# Fitting a minibinder to bacteriohemerythrin

The starting design is a helical minibinder of 64 residues, and the model cannot say with confidence where it sits on its target, a bacteriohemerythrin from Treponemataceae. All structures and binding outcomes described here are computed predictions, not measurements.

The target sequence, which may be one domain of the protein: MINVFKWDESLSTGFDEVDNQHKKLIRVIEDVHQAMEAADRDEADAGLKLAKDLKRLTDYTLYHFTEEEDLMRRNGFPGLESHKKEHEAFVAKITAQIKGLAASDAEASFQLYRFLGSWLLAHIARSDQEWAAFISQKA

The starting binder: DPDDARSRAFRRAYRAALEKVLSDDPTDDDIRELIRLAREGARSRRDYRRMFLAALVAIVAKRL

Predicted structure:
Amino acid sequence: MINVFKWDESLSTGFDEVDNQHKKLIRVIEDVHQAMEAADRDEADAGLKLAKDLKRLTDYTLYHFTEEEDLMRRNGFPGLESHKKEHEAFVAKITAQIKGLAASDAEASFQLYRFLGSWLLAHIARSDQEWAAFISQKA
Amino acid sequence: DPDDARSRAFRRAYRAALEKVLSDDPTDDDIRELIRLAREGARSRRDYRRMFLAALVAIVAKRL
């Protein structure tokens, strides 16, 4: 299995708890992808695993975004509202992407995986670095 | 009509199973029952996939 989206130290925010949450999100995205491929192969209990992994993805995404936004709020990051809008847009796109999956489209699982992974890494590398830099300078 | 009654009974069972899966803490058996009903109601592998993915969309939408 080739993991296209991997943690890299250049993604570090300098905040261990946030970095650990980012690492977990990357792992959960991979788990969803693997569960979708298993379901496409009609493997035993693959549907069960996919349902559970999607629940983990949605629950953990909301938890993580809440934690980040609270951190930004506590530290007075002036870009908080713009950052929240990025989070809200991603949440809406998860739902839209899952709705767009077709029963006969073997590429759908890879397209969802690419979307989730690429958005997450780009968001970490750009938007998360902004609040991390702000908070580090203030300290 | 017995076919209508069976269809209504199936839809009620499917909706009840879906409501359990959408609860805060569904069991593995709750999820397996939803999958079993989706397979029973589906006319093809593709139809089953669409029914099951629609349930997953509802799971995602409820959490978000």
């Amino acid at each position: 299995m080739i993991n296209v989206f991997k943690w890299d130290e250049s993604l570090s925010t300098g905040f261990d708890e946030v970095d650990n949450q980012h690492k977990k999100l990357i792992r959960v995205i991979e788990d969803v992808h693997q569960a979708m491929e298993a379901a496409d192969r009609d493997e035993a209990d693959a549907g069960l695993k996919l349902a559970k992994d999607l629940k983990r993805l949605t629950d953990y995404t909301l938890y993580h975004f809440t934690e980040e936004e609270d951190l930004m709020r506590r530290n007075g990051f002036p870009g908080l509202e713009s950052h929240k809008k990025e989070h809200e847009a991603f949440v809406a796109k998860i739902t839209a992407q899952i709705k767009g999956l077709a029963a006969s489209d073997a590429e759908a699982s890879f397209q969802l995986y690419r979307f989730l992974g690429s958005w997450l890494l780009a968001h970490i590398a750009r938007s998360d670095q902004e609040w991390a830099a702000f908070i580090s300078q203030k300290a | 009509d017995p076919d209508d009654a069976r269809s209504r009974a199936f839809r009620r069972a499917y909706r009840a199973a879906l409501e359990k899966v959408l609860s805060d803490d569904p069991t593995d058996d709750d999820i397996r029952e939803l999958i079993r009903l989706a397979r029973e109601g589906a006319r093809s592998r593709r139809d089953y996939r669409r029914m099951f993915l629609a349930a997953l969309v509802a799971i995602v939408a409820k959490r978000l």

Each variant is made from the best design so far, the current lead, and compared with it. Mutations are always in the binder.

## 1. What do Arg32Ile and Arg49Met do?

Result: Computed binding goes down, and the starting design remains the current lead. Two arginines, in the binder's second and third helices respectively, give up their positive charges for hydrophobic side chains. Neither design has a reliable placement on the target, so contacts cannot explain the drop.

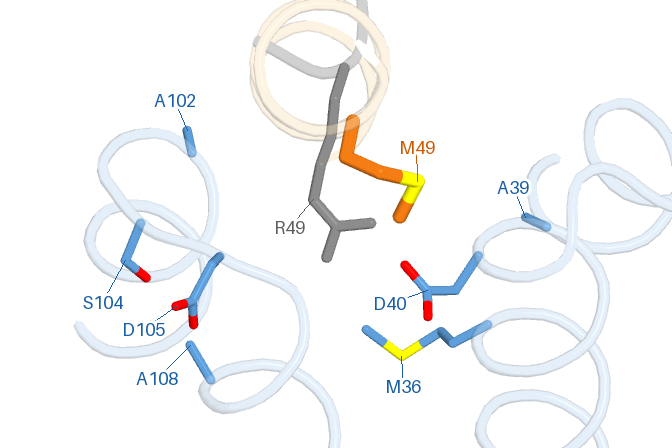
Arg49Met near target Met36, Asp40 and Ser104, with the old side chain in gray, the new one in orange and target residues in blue. Here and below, any dashes link polar atoms that lie close in one sampled model; the text goes by what most predictions agree on, which may be fewer bonds.

## 2. What happens with Arg46Ala and Arg50Ala?

Result: Predicted affinity is about the same, and the mutations are not kept. Alanine suits a helix, but trimming these two third-helix arginines to methyl groups leaves the binder's position as uncertain as before.

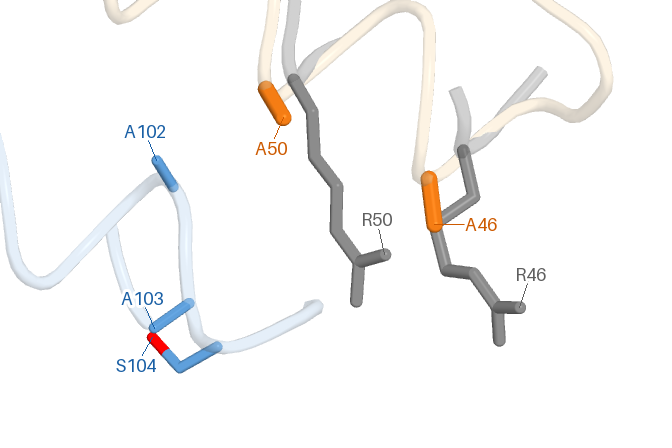
Arg46Ala and Arg50Ala beside target Ala102, Ala103 and Ser104.

## 3. How does Arg46Ala fare alone?

Result: The variant is level with the current lead by the score and is set aside. There is still no dependable binding mode. In this background, the long, charged side chain at binder position 46 seems to matter little.

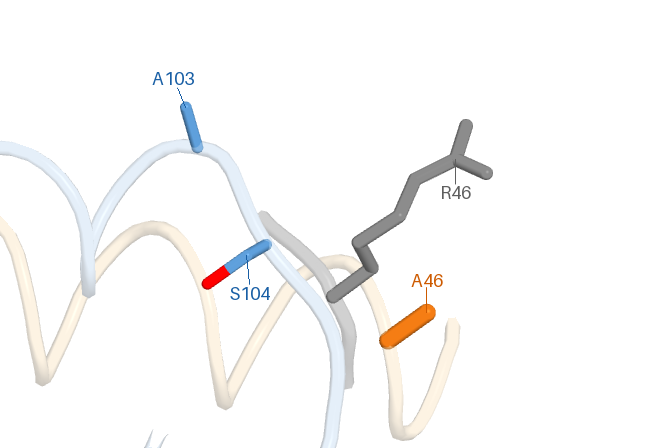
Arg46Ala with target Ala103 and Ser104.

## 4. What about Arg32Asn with Arg49Tyr?

Result: This variant is less likely to bind, by the model, and is dropped. It puts a small amide in the second helix and an aromatic ring in the third, again removing two positive charges. With no trustworthy complex before or after, the loss cannot be traced to a contact.

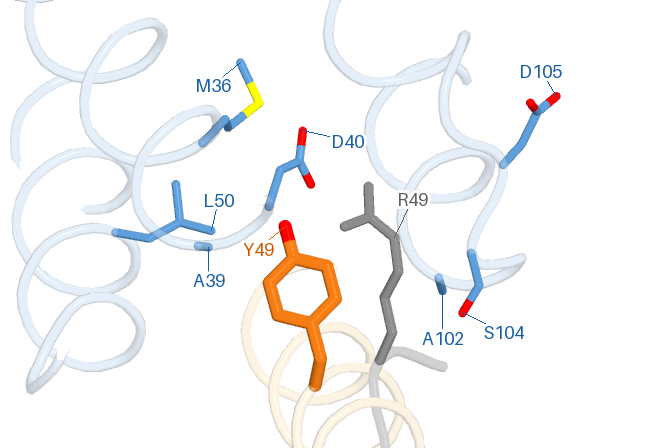
Arg49Tyr among target Met36, Ala39, Asp40 and Ser104.

## 5. What is the effect of Val60Ile?

Result: Computed binding holds roughly steady, so valine stays. Isoleucine adds one carbon to a branched hydrophobic side chain late in the third helix, a modest change after which the model still cannot place the binder.

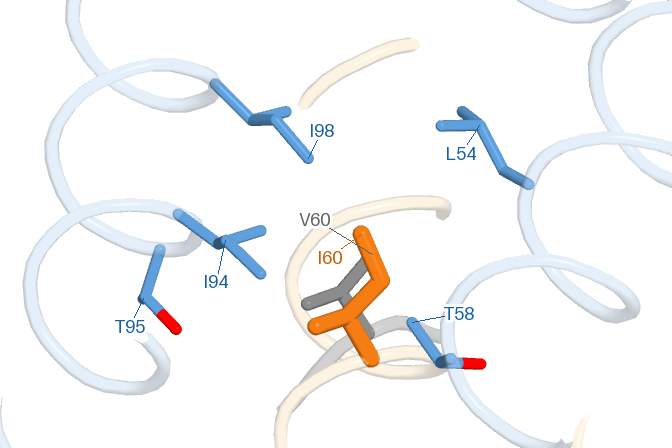
Val60Ile near target Leu54, Thr58 and Ile98.

## 6. How do Arg46Met and Val57Tyr perform together?

Result: Predicted affinity is essentially unchanged, and neither mutation is carried forward. The third helix loses a charge and gains a large ring, but the way it meets the target remains unresolved.

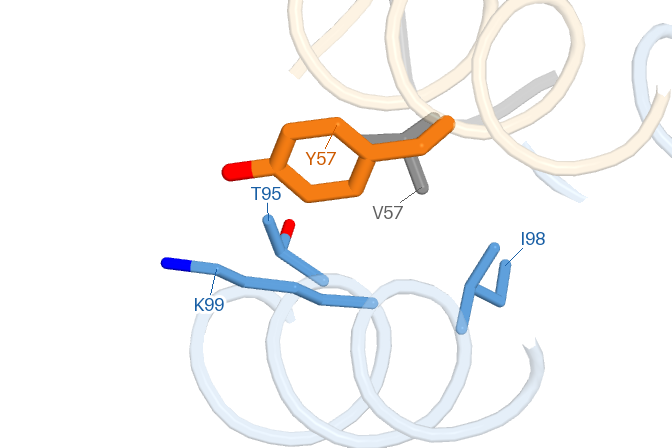
Val57Tyr beside target Thr95, Ile98 and Lys99.

## 7. What comes of Arg32Glu and Arg49Asn?

Result: The pair is inferior by the score, leaving the starting design as the current lead. There are again no reliable contacts to inspect. Still, three chemically different replacements of binder Arg32 and Arg49 have now lost ground, which suggests that at least one of these arginines is useful.

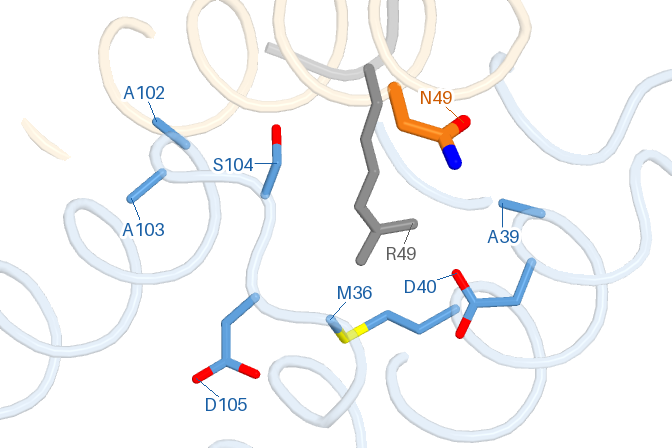
Arg49Asn near target Ala39, Asp40, Ser104 and Asp105.

## 8. What do Glu40Arg and Leu53Tyr do?

Result: Computed binding goes up sharply, and the variant becomes the current lead. For the first time, the model places the binder with confidence. Binder Tyr53, in the third helix, rests against target Leu101 and Ala102, while binder Arg40, in the second, makes no consistent contact with the target.

The broad tyrosine ring may cover this nonpolar patch better than leucine can. The charge reversal could also help from a distance, since the site includes the target's acidic Asp40, Asp42 and Asp45. The mutations arrive together, so neither can take the credit alone.

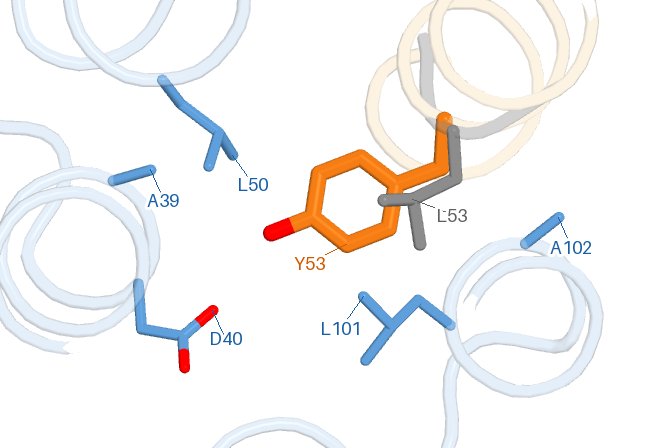
Leu53Tyr with target Leu50, Leu101 and Ala102.

## 9. How does Arg39Tyr fare?

Result: Predicted affinity falls steeply, and arginine stays. In the current lead, Arg39 on the binder's second helix forms a salt bridge, a pairing of opposite charges, with target Asp42. Neutral tyrosine cannot do this and finds no lasting partner. Binder Phe52 gains a contact with target Leu50, but that apparently counts for much less than the lost bridge.

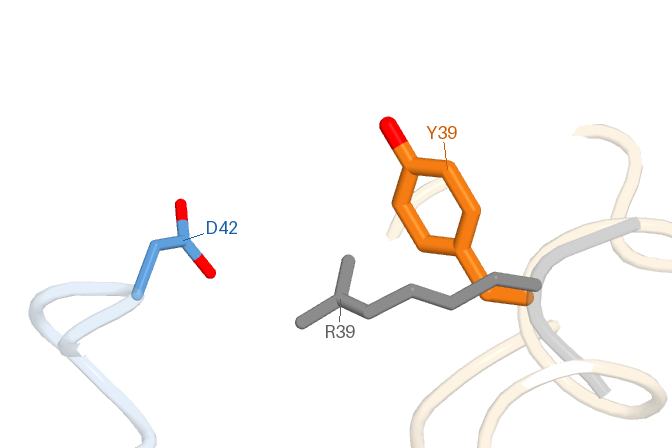
Arg39Tyr beside target Asp42.

## 10. What happens with Arg46Lys and Leu56Tyr?

Result: The pair is predicted to destabilize the complex severely and is discarded. Beforehand, binder Leu56 nestles against target Leu50, Ala51 and Leu54, whereas binder Arg46 only grazes target Ser104. Afterwards the binder has no reliable placement. Lysine preserves the charge at a marginal position, so the likelier cause is the bulky, polar-tipped tyrosine in a hydrophobic patch, though this variant does not separate the two.

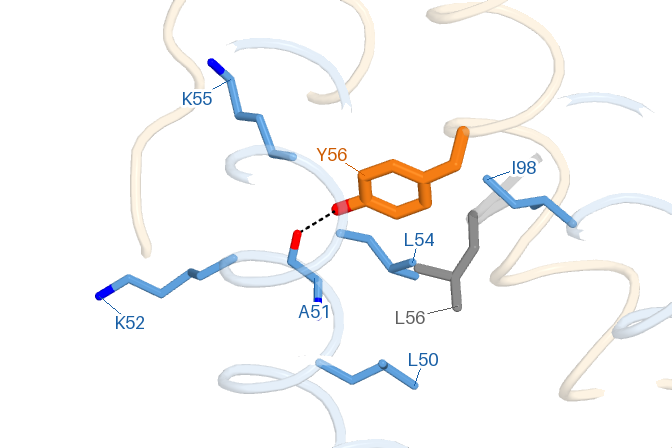
Leu56Tyr among target Leu50, Ala51, Leu54 and Ile98.

## 11. What about Arg50Trp with Leu56Met?

Result: The variant is far less likely to bind, by the model, and the current lead stands. Binder Arg50 has only a glancing contact with target Ala102 to lose, but Leu56 has its packing against target Leu50, Ala51 and Leu54. With both replaced, the model can no longer settle on a complex. Flexible methionine may fill the patch less well than branched leucine, tryptophan may be too large, or both.

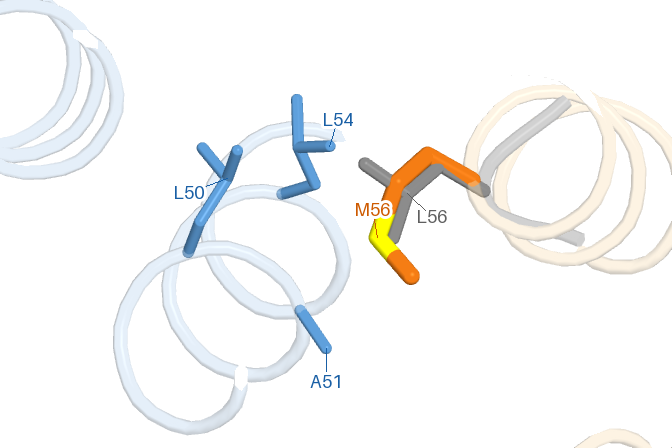
Leu56Met next to target Leu50, Ala51 and Leu54.

## 12. What is the effect of Arg49Glu and Tyr53Met?

Result: Computed binding goes down a long way, and both mutations are rejected. In the current lead, binder Arg49 forms a salt bridge with target Asp40 and leans on target Ser104, while Tyr53 covers target Leu101 and Ala102. The variant's position is uncertain. Glutamate would put a negative charge near an aspartate, and methionine lacks the flat ring, so either could be responsible.

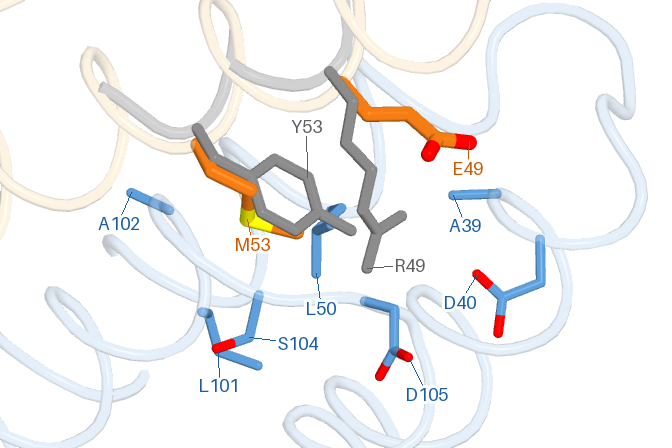
Tyr53Met and Arg49Glu with target Asp40, Leu101, Ala102 and Ser104.

## 13. How does Leu56Phe perform?

Result: It is far inferior by the score, so leucine is retained. Phenylalanine still meets target Ala51 and Leu54 but trades target Leu50 for Ile98, and its neighbours change partners too. Binder Phe52 moves from target Gly47 to Leu50 and Ala51, and binder Tyr53 picks up target Leu54. Meanwhile, binder Val60 loses target Ile98, and binder Arg45 loses a hydrogen bond to the backbone of target Ala39.

This single mutation shows that hydrophobicity is not enough at position 56. The larger ring probably disturbs the fit along the third helix.

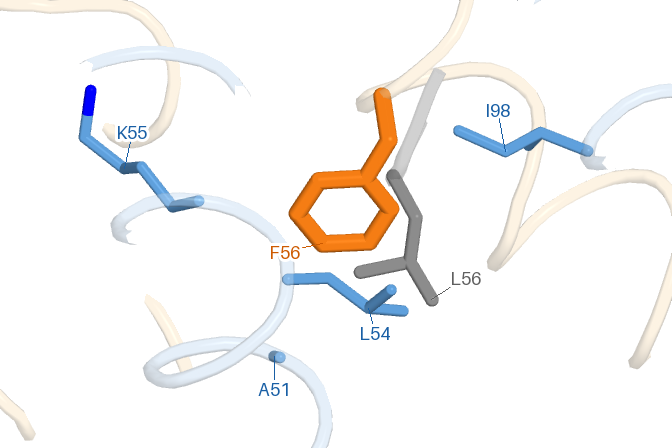
Leu56Phe near target Ala51, Leu54 and Ile98, with the old binder laid onto the new pose.

## 14. What comes of Asp28Glu and Ile35Tyr?

Result: Predicted affinity drops heavily, and the current lead is unchanged. Both positions are in the second helix. Binder Asp28 lies against target Leu48 and forms a salt bridge with target Lys52, while binder Ile35 sits over target Gly47. Once they are mutated, the model loses confidence in the arrangement.

Glycine lets a partner helix come close, which may leave no room for tyrosine. Glutamate keeps the charge, but its extra length could also spoil the fit.

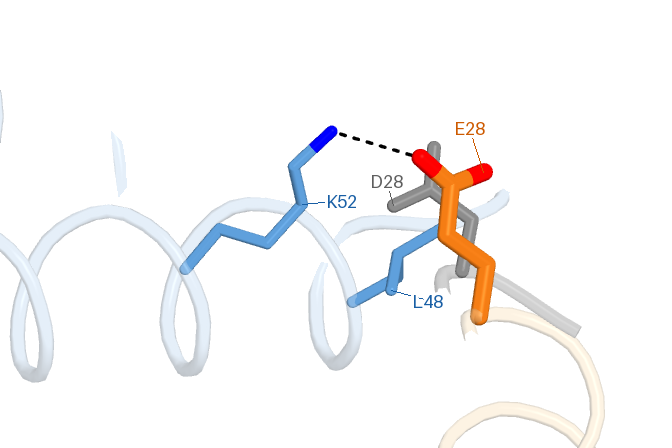
Asp28Glu beside target Leu48 and Lys52.

## 15. What happens with Val57Ala?

Result: The mutation is predicted to stabilize the complex, and this variant is now the current lead. Alanine touches target Ile98 and Lys99, just as valine does. Elsewhere, binder Arg50 settles onto target Ala102 and binder Tyr53 reaches target Met36, although the hydrogen bond from binder Arg45 to the backbone of target Ala39 is lost.

A smaller side chain may let the third helix sit more snugly, and alanine also favors helices more than valine does. The earlier tyrosine here, paired with Arg46Met, made little difference, but that binder had no defined fit to disturb.

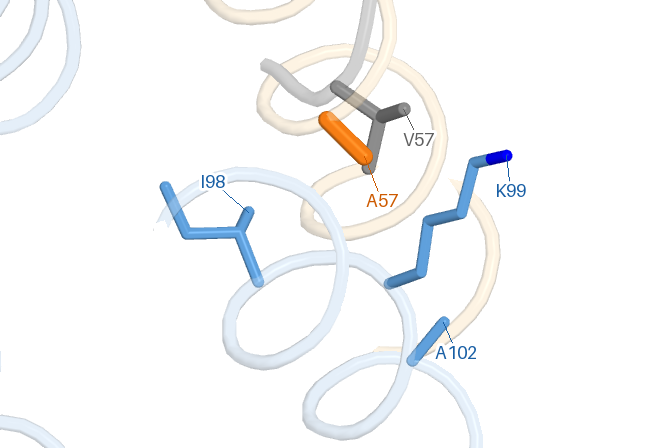
Val57Ala with target Ile98, Lys99 and Ala102.

## 16. What about Ser23Arg with Ile59Leu?

Result: Predicted affinity rises, and both mutations join the current lead. Binder position 23, in a loop, has no persistent target contact as either serine or arginine. In the third helix, Leu59 just brushes target Ala51, where isoleucine had no regular partner.

The clearest change is at binder Arg49, which gains hydrogen bonds to the backbones of target Leu101 and Ser104. The benefit may therefore be indirect, and the contacts do not reveal which mutation brings it about.

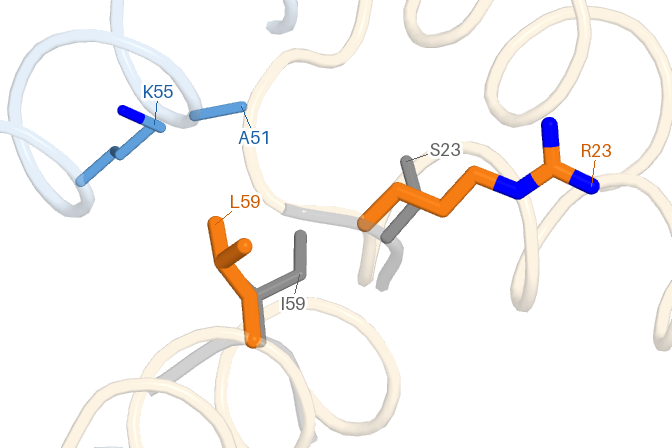
Ile59Leu and Ser23Arg, shown with target Ala51 and Lys55.

## 17. What does Leu34Phe do?

Result: Computed binding goes down, so the mutation is not adopted. Neither side chain at this second-helix position engages the target consistently. Even so, binder Arg49 loses its hydrogen bonds to the backbones of target Leu101 and Ser104, while binder Phe52 gains a contact with target Leu50. The bigger ring may alter the binder's own packing and so shift the interface.

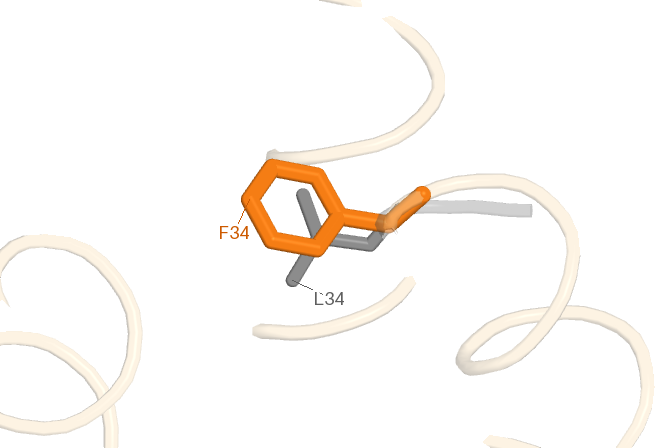
Leu34Phe, with no target residue close enough to be drawn.

## 18. How do Ala55Gly and Ala61Glu fare?

Result: The model finds this variant much less likely to bind, and it is dropped. Binder Ala61 only skims target Thr95, whereas glutamate presses against it and adds a salt bridge with target Lys99. Binder Phe52 also picks up target Leu50. However, binder Arg49 again loses its hydrogen bonds to target Leu101 and Ser104.

Binder position 55 has no stable target contact in either form, but glycine tends to loosen helices. That could outweigh the new bridge, although the glutamate cannot be cleared of blame.

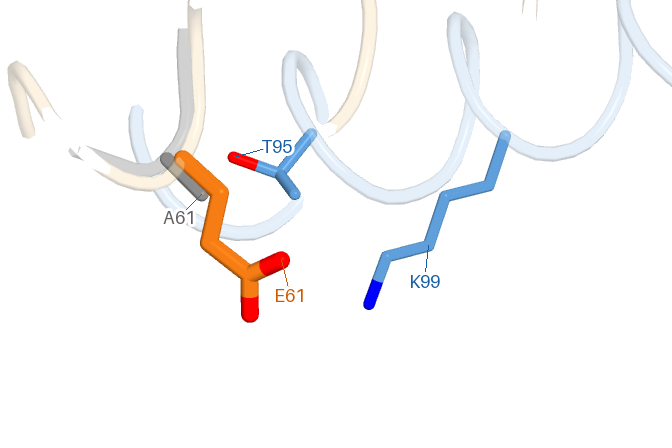
Ala61Glu beside target Thr95 and Lys99.

## 19. What is the effect of Arg49Phe and Leu59Arg?

Result: The variant is inferior by the score, and the current lead holds. Binder Phe49 rests on target Ala39 but gives up arginine's salt bridge with target Asp40 and its hydrogen bonds to target Leu101 and Ser104. Binder Arg59 donates a hydrogen bond to the backbone of target Ala51 and lies along target Lys55.

Elsewhere, binder Arg63 leaves the like-charged target Lys55 and meets target Leu62, and binder Asp28 loses its packing against target Lys52. The polar contacts lost at position 49 plausibly outweigh the gains, though neither mutation is tested alone.

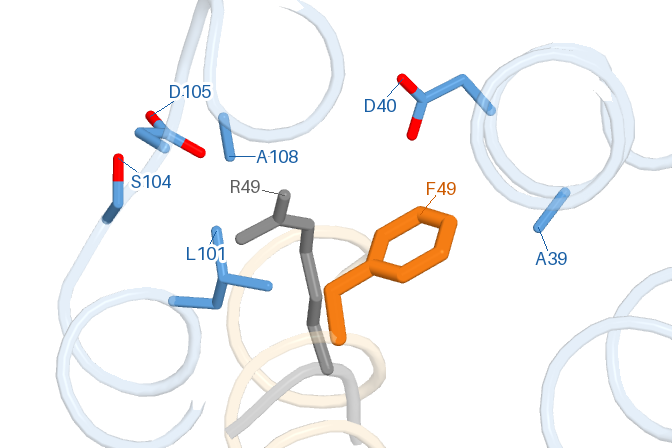
Arg49Phe among target Ala39, Asp40, Leu101 and Ser104.

## What this target wants from a binder

The best design overall is variant 16, carrying Ser23Arg, Glu40Arg, Leu53Tyr, Val57Ala and Ile59Leu. It is far superior to the start by the score, and its interface is predicted with confidence.

Its sequence: DPDDARSRAFRRAYRAALEKVLRDDPTDDDIRELIRLARRGARSRRDYRRMFYAALAALVAKRL

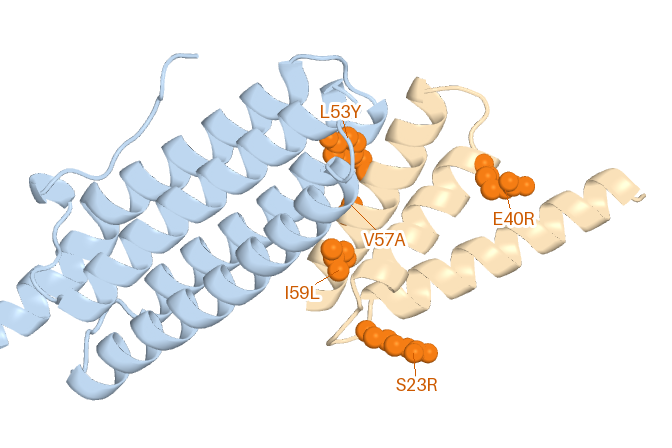
The whole final complex, with the target in pale blue, the binder in pale orange and the side chains that differ from the start as orange spheres.

The predictions favor a closely fitted hydrophobic centre on the binder's third helix. Aromatic Tyr53 covers target Met36, Leu50, Leu101 and Ala102, branched Leu56 fits target Leu50, Ala51 and Leu54, and small Ala57 meets target Ile98 and Lys99. Binder Val60 and Leu64 extend this surface toward target Thr58, while binder Ile31, Ile35 and Phe52 cover the area around target Gly47 and Leu48.

Around that centre, they favor complementary charges. Binder Arg32 pairs with target Asp45, binder Arg39 and Arg45 with target Asp42, binder Arg63 with target Asp59, and binder Asp28 with target Lys52. Binder Arg49 reaches both target Asp40 and the target backbone, and every variant replacing it loses ground, though always alongside a second mutation.

The clearest things to avoid, by the model, are replacing binder Leu56 or Arg39 with aromatic rings and putting phenylalanine at position 34. Paired mutations also cast doubt on bulk at binder position 35 and glycine within the third helix. A new contact is no guarantee of higher predicted affinity, especially when existing salt bridges or hydrogen bonds are lost along the way.